The starting design is a 71-residue minibinder modelled against a putative nickel-responsive regulator from Archaea. Every structure and binding outcome described here comes from computation, not experiment.

Target sequence: MDGVTRIGVSLEPELLKAFDESISKKGYVSRSEAIRDLVRDSLAENEWKNEDEWMVGTVVMVYDHTMSSVGDKLTDMQHDHQSLVNTSVHIHLDHDKCMEILICEGRLGDLKKFANEITSVKGVLRGRLTMAAPSSGNLHHIGHRN

Starting design: GFDPDLVWLAVEVEGDDIKVFDEDEISEEEIEENYTLLNINDPSTLPADPSEETFELAMALIYIFLLAALQ

The binder's first and third strands flank the target strand around Ile7 and Val9, pairing with it through backbone hydrogen bonds. Its second strand rests against the target helix bearing Ile35 and Val39, while its second helix covers hydrophobic target residues including Leu15 and Phe19. Each step makes swaps in the parent sequence, the best binder so far, and is compared with it.

## Step 1: positions 38 and 63

Alanine in place of Leu38, with arginine in place of Tyr63, is predicted to be neutral. Alanine keeps the strand pairing but leaves target Ile7, which binder Thr36 now contacts. Arginine trades a hydrogen bond to the target's Val56 backbone for bonds to Ser42 and Thr130, so losses and gains may cancel.

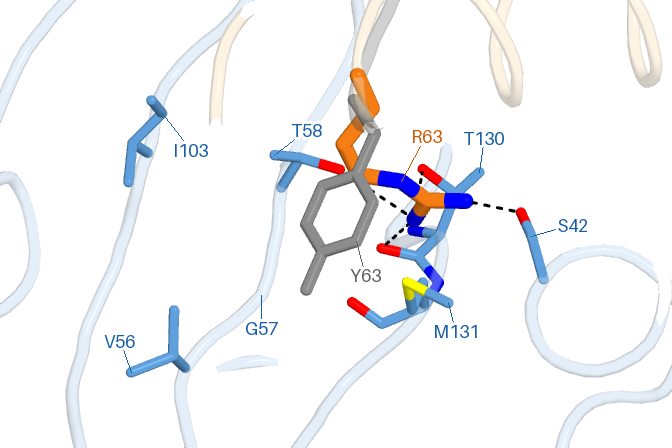
Arginine in place of Tyr63 near target Ser42, Val56 and Thr130, with the old side chain gray, the new one orange and target residues blue. Here and below, any dashes link polar atoms that lie close in one sampled model; a bond that most other predictions lack is treated as absent in the text.

## Step 2: positions 34 and 44

With glutamine in place of Asn34 and alanine in place of Ser44, predicted binding is essentially unchanged. Before and after, these positions only graze target Arg6 and Ile91, respectively, which probably explains their tolerance.

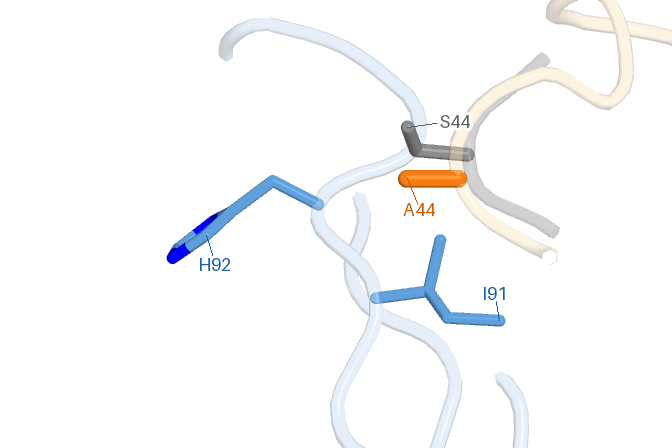
Alanine in place of Ser44, beside target Ile91 and His92.

## Step 3: positions 6 and 9

Isoleucine in place of Leu6 and tyrosine in place of Leu9 come out level in the prediction. Isoleucine loses contact with target Leu11. Tyrosine stays against target Ile35 and adds a hydrogen bond to Arg31, without evident net benefit.

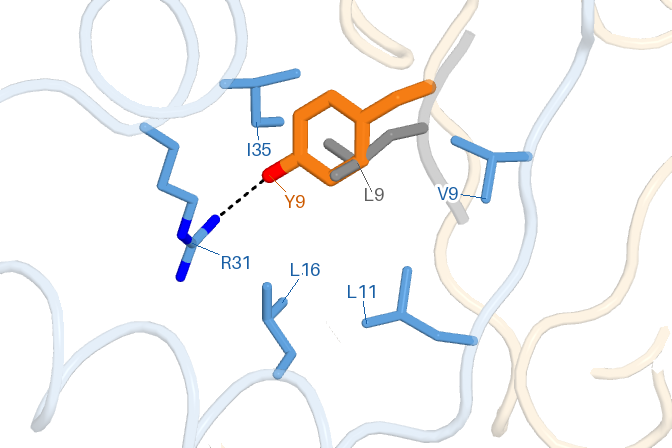
Tyrosine in place of Leu9, among target Val9, Arg31 and Ile35.

## Step 4: positions 10, 38 and 65

A binder with valine in place of Ala10, methionine in place of Leu38 and tyrosine in place of Phe65 is predicted to bind far more weakly. The pose shifts. Valine hardly reaches the target and methionine preserves leucine's contacts, but tyrosine loses phenylalanine's hold on target Leu11, Leu15 and Phe19. A hydroxyl may be costly in this nonpolar patch, although that swap is not tested alone.

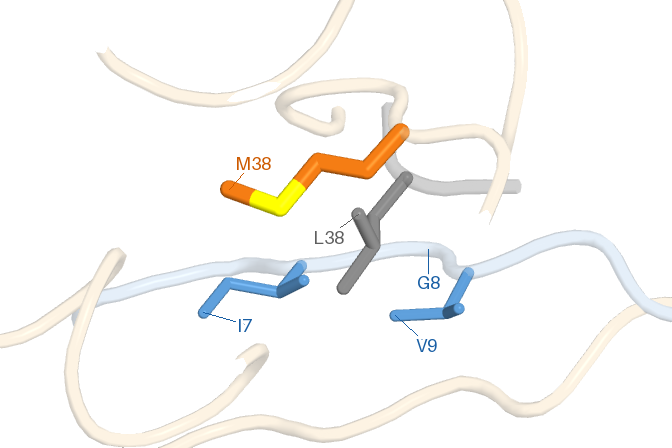
Methionine in place of Leu38, alongside target Ile7, Gly8 and Val9.

## Step 5: positions 5, 16 and 35

Glutamine in place of Asp5, asparagine in place of Asp16 and histidine in place of Tyr35 are together predicted to be neutral. Position 5 remains peripheral, and position 16 bonds to target Arg40 through its backbone, which either residue can supply. Histidine still covers target Arg6 and Ile7, losing Gly8.

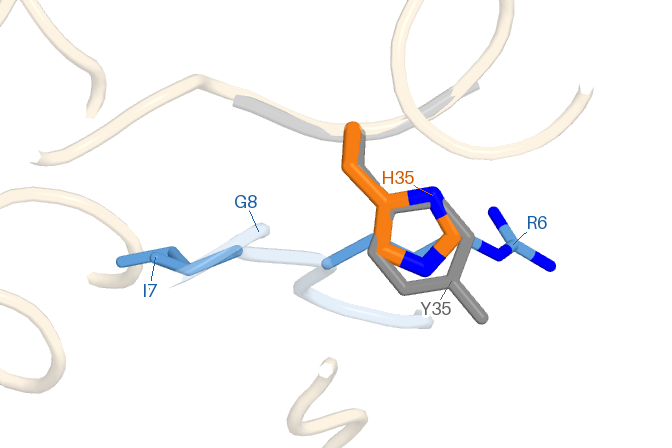
Histidine in place of Tyr35, near target Arg6, Ile7 and Gly8.

## Step 6: positions 9 and 35

The prediction scarcely moves with phenylalanine in place of Leu9 and glycine in place of Tyr35. The new ring adds packing against target Val9 and Leu11, while glycine gives up tyrosine's cover of target Arg6 through Gly8. Either the effects offset each other or both are small.

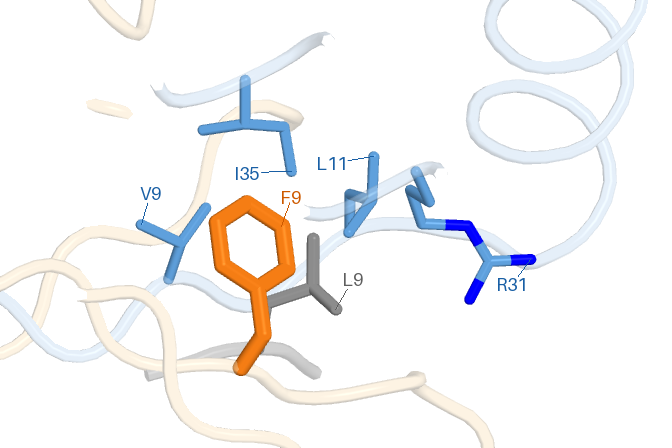
Phenylalanine in place of Leu9, with target Val9, Leu11 and Ile35.

## Step 7: positions 36 and 44

Tryptophan in place of Thr36, alongside leucine in place of Ser44, is predicted to bind about equally well. Tryptophan retains the backbone bonds to target Arg6 and Gly8 and also leans on Ile7, while position 44 stays at the margin. Extra bulk apparently adds little here.

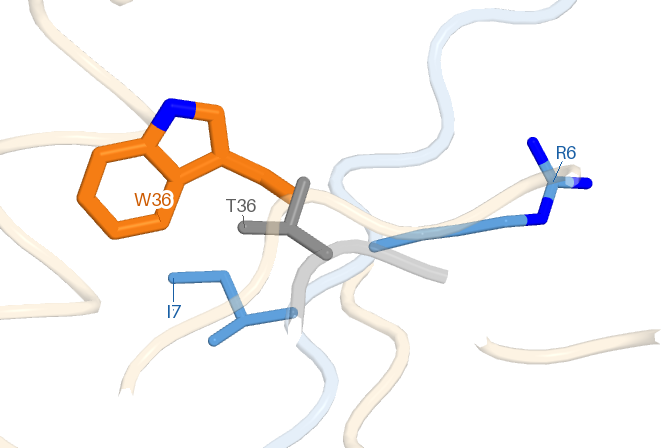
Tryptophan in place of Thr36, next to target Arg6 and Ile7.

## Step 8: positions 6 and 53

Phenylalanine in place of Leu6 and aspartate in place of Glu53 make no clear difference to predicted binding. The ring covers the same target stretch as leucine, Ser10 through Glu12, and both acids merely brush target Thr5.

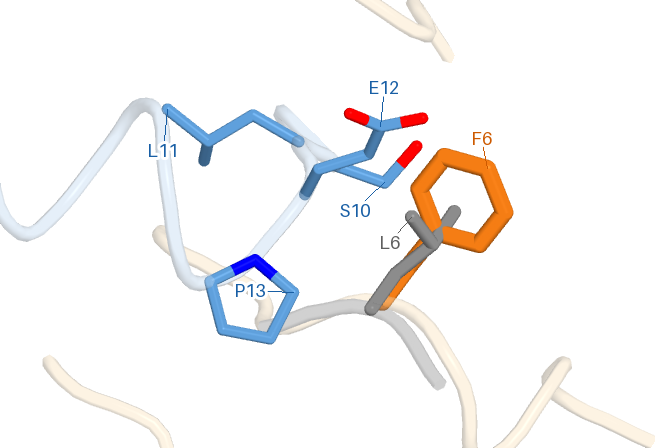
Phenylalanine in place of Leu6, beside target Ser10 through Pro13.

## Step 9: positions 57 and 68

Putting isoleucine in place of Leu57 and phenylalanine in place of Ala68 is predicted to be neutral. Isoleucine keeps target Ile7 but loses Thr5. Phenylalanine extends alanine's contact with target Phe19 to Ser22 and Leu38, suggesting room for a larger side chain.

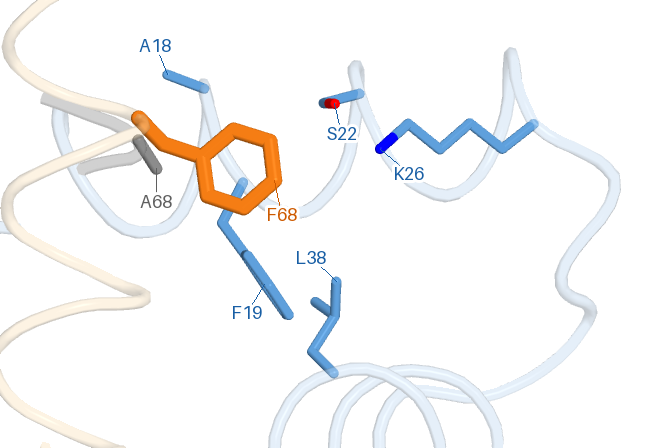
Phenylalanine in place of Ala68, near target Phe19, Ser22 and Leu38.

## Step 10: positions 37 and 53

Methionine in place of Leu37 and proline in place of Glu53 come out even with the parent sequence in the prediction. Methionine settles more closely on target Gly8, and proline, like glutamate, only skims target Thr5. The starting design remains the parent sequence.

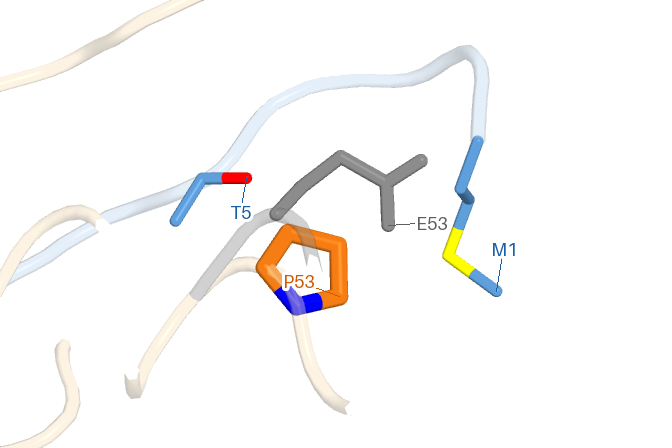
Proline in place of Glu53, with target Met1 and Thr5.

## Step 11: positions 55 and 67

Valine in place of Phe55, combined with glutamate in place of Leu67, is predicted to boost binding. Valine keeps contact with target Arg126 but releases Val62 and Met99. Glutamate gives up leucine's packing on target Val56 and makes only glancing contacts. These losses do not explain the improvement, and neither swap can be credited alone. Both enter the parent sequence.

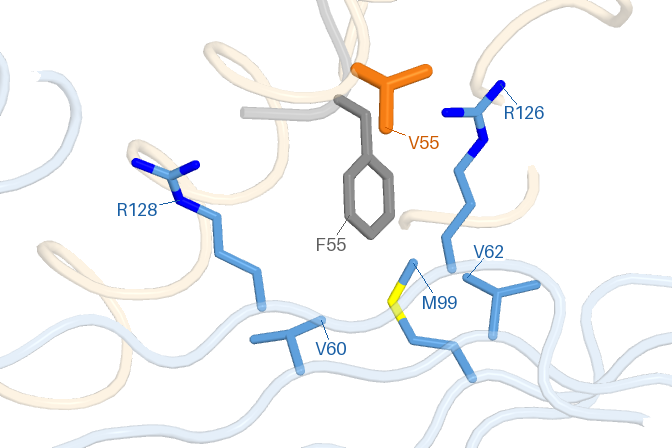
Valine in place of Phe55, near target Val62, Met99 and Arg126.

## Step 12: positions 11 and 40

With glutamate in place of Val11 and leucine in place of Ile40, the design comes out far behind in the prediction. Backbone pairing survives at both sites, though leucine loses target Leu15. That seems too little to explain the drop. Placing a charge on the strand paired with hydrophobic target Ile7 may contribute.

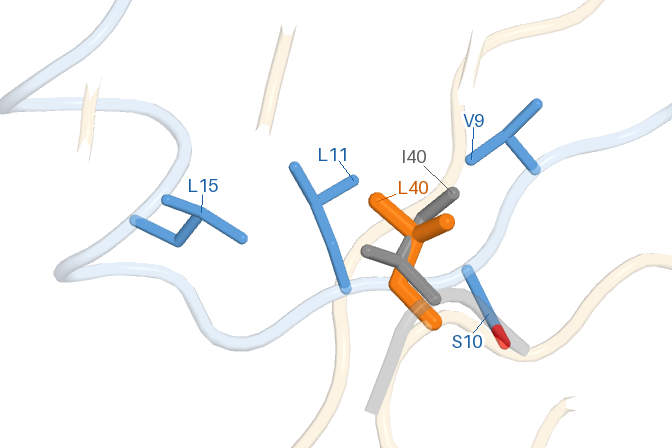
Leucine in place of Ile40 near target Val9, Leu11 and Leu15, with the old binder overlaid on the new pose.

## Step 13: positions 40, 53 and 66

Phenylalanine in place of Ile40, leucine in place of Glu53 and phenylalanine in place of Leu66 are predicted to diminish binding. Position 40 keeps its target partners, but neighbouring binder Asn41 loses its hydrogen bond to the target's Glu12 backbone. Position 53 remains marginal, and position 66 loses its packing on target Ile101. The bulkier rings may fit poorly.

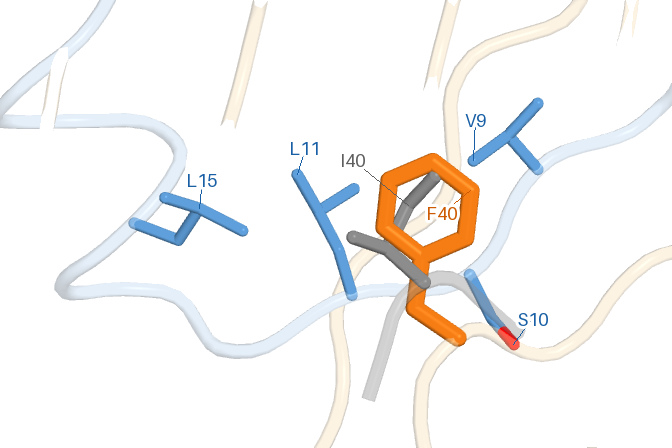
Phenylalanine in place of Ile40 near target Val9, Leu11 and Leu15, with the old binder overlaid on the new pose.

## Step 14: positions 9 and 18

The design carrying isoleucine in place of Leu9 and glutamine in place of Ile18 is predicted to bind worse. Isoleucine exchanges packing on target Val9 for Leu16, Arg31 and Ile35. Glutamine keeps target Arg36 but loses Val39 and Arg40. Since position 9 tolerated other swaps, lost hydrophobic contact at position 18 is the likelier cause.

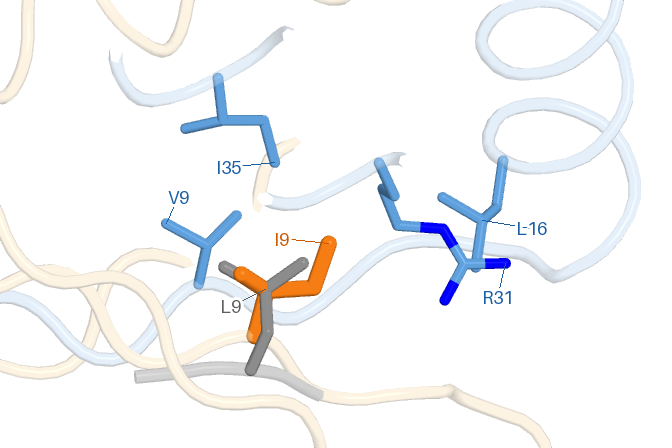
Isoleucine in place of Leu9, among target Val9, Leu16, Arg31 and Ile35.

## Step 15: positions 13 and 22

Isoleucine in place of Val13, together with lysine in place of Asp22, is predicted to be deleterious. Isoleucine preserves the backbone bond to target Thr5 and adds packing there. Lysine, like aspartate in the parent sequence, makes little contact with target Arg31, but repulsion between the positive charges could account for the decline.

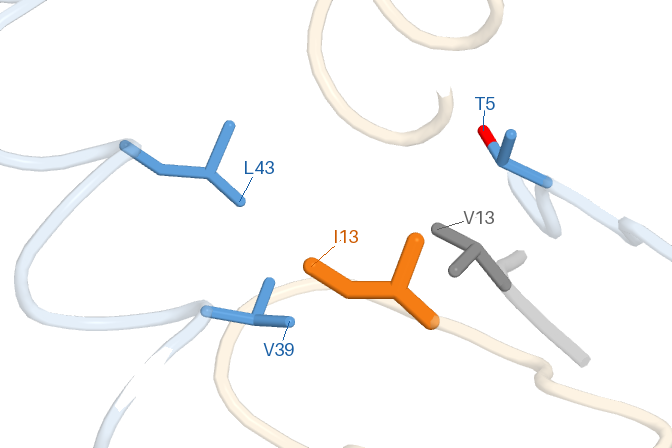
Isoleucine in place of Val13, with target Thr5, Val39 and Leu43.

## Step 16: positions 7, 22 and 63

Aspartate in place of Val7, glutamate in place of Asp22 and arginine in place of Tyr63 come out ahead in the prediction. Aspartate keeps the backbone bond to target Leu11 while losing the packing against it. The longer glutamate forms a salt bridge with target Arg31 and a hydrogen bond to Ser32. Arginine exchanges tyrosine's packing for a hydrogen bond to target Ser42 and a salt bridge with Glu45. Charge pairing plausibly helps, although no swap is isolated and the same arginine brought no net gain in step 1. All three are kept.

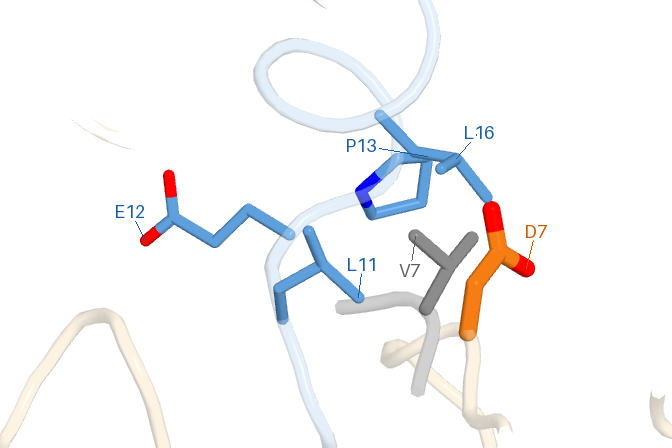
Aspartate in place of Val7, beside target Leu11, Pro13 and Leu16.

## The resulting design

The best design carries Asp7, Glu22, Val55, Arg63 and Glu67. It is predicted to bind more tightly than the starting design, with a confidently modelled interface.

Final sequence: GFDPDLDWLAVEVEGDDIKVFEEDEISEEEIEENYTLLNINDPSTLPADPSEETVELAMALIRIFLEAALQ

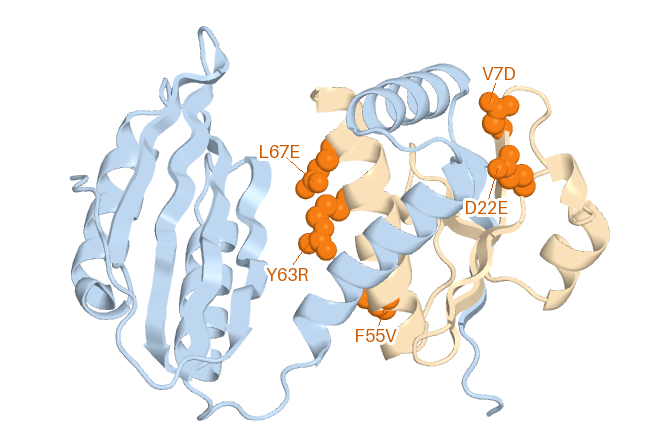
The final complex, with the target pale blue, the binder pale orange and side chains differing from the start as orange spheres.

## What the predictions favor

The modelled interface rests on backbone pairing along both edges of the target strand from Thr5 to Leu11, supplied by binder positions 7, 9, 11, 13, 36, 38 and 40. Around it, the predictions favor nonpolar binder side chains: Ile18 against target Val39, Ile40 and Phe65 against target Leu11 and Leu15, and leucine or an aromatic residue at position 9 against target Ile35. They also favor complementary charges, with binder Glu22 facing target Arg31 and, less certainly, binder Arg63 facing target Glu45. Binder Val55 and Glu67 are favored as a pair, while positions 6, 35 and 44 accept varied side chains.

The predictions argue against glutamate at binder position 11, glutamine at 18, lysine at 22, tyrosine at 65, phenylalanine at 66, and leucine or phenylalanine at 40. Each caution is provisional, because these swaps always came with others.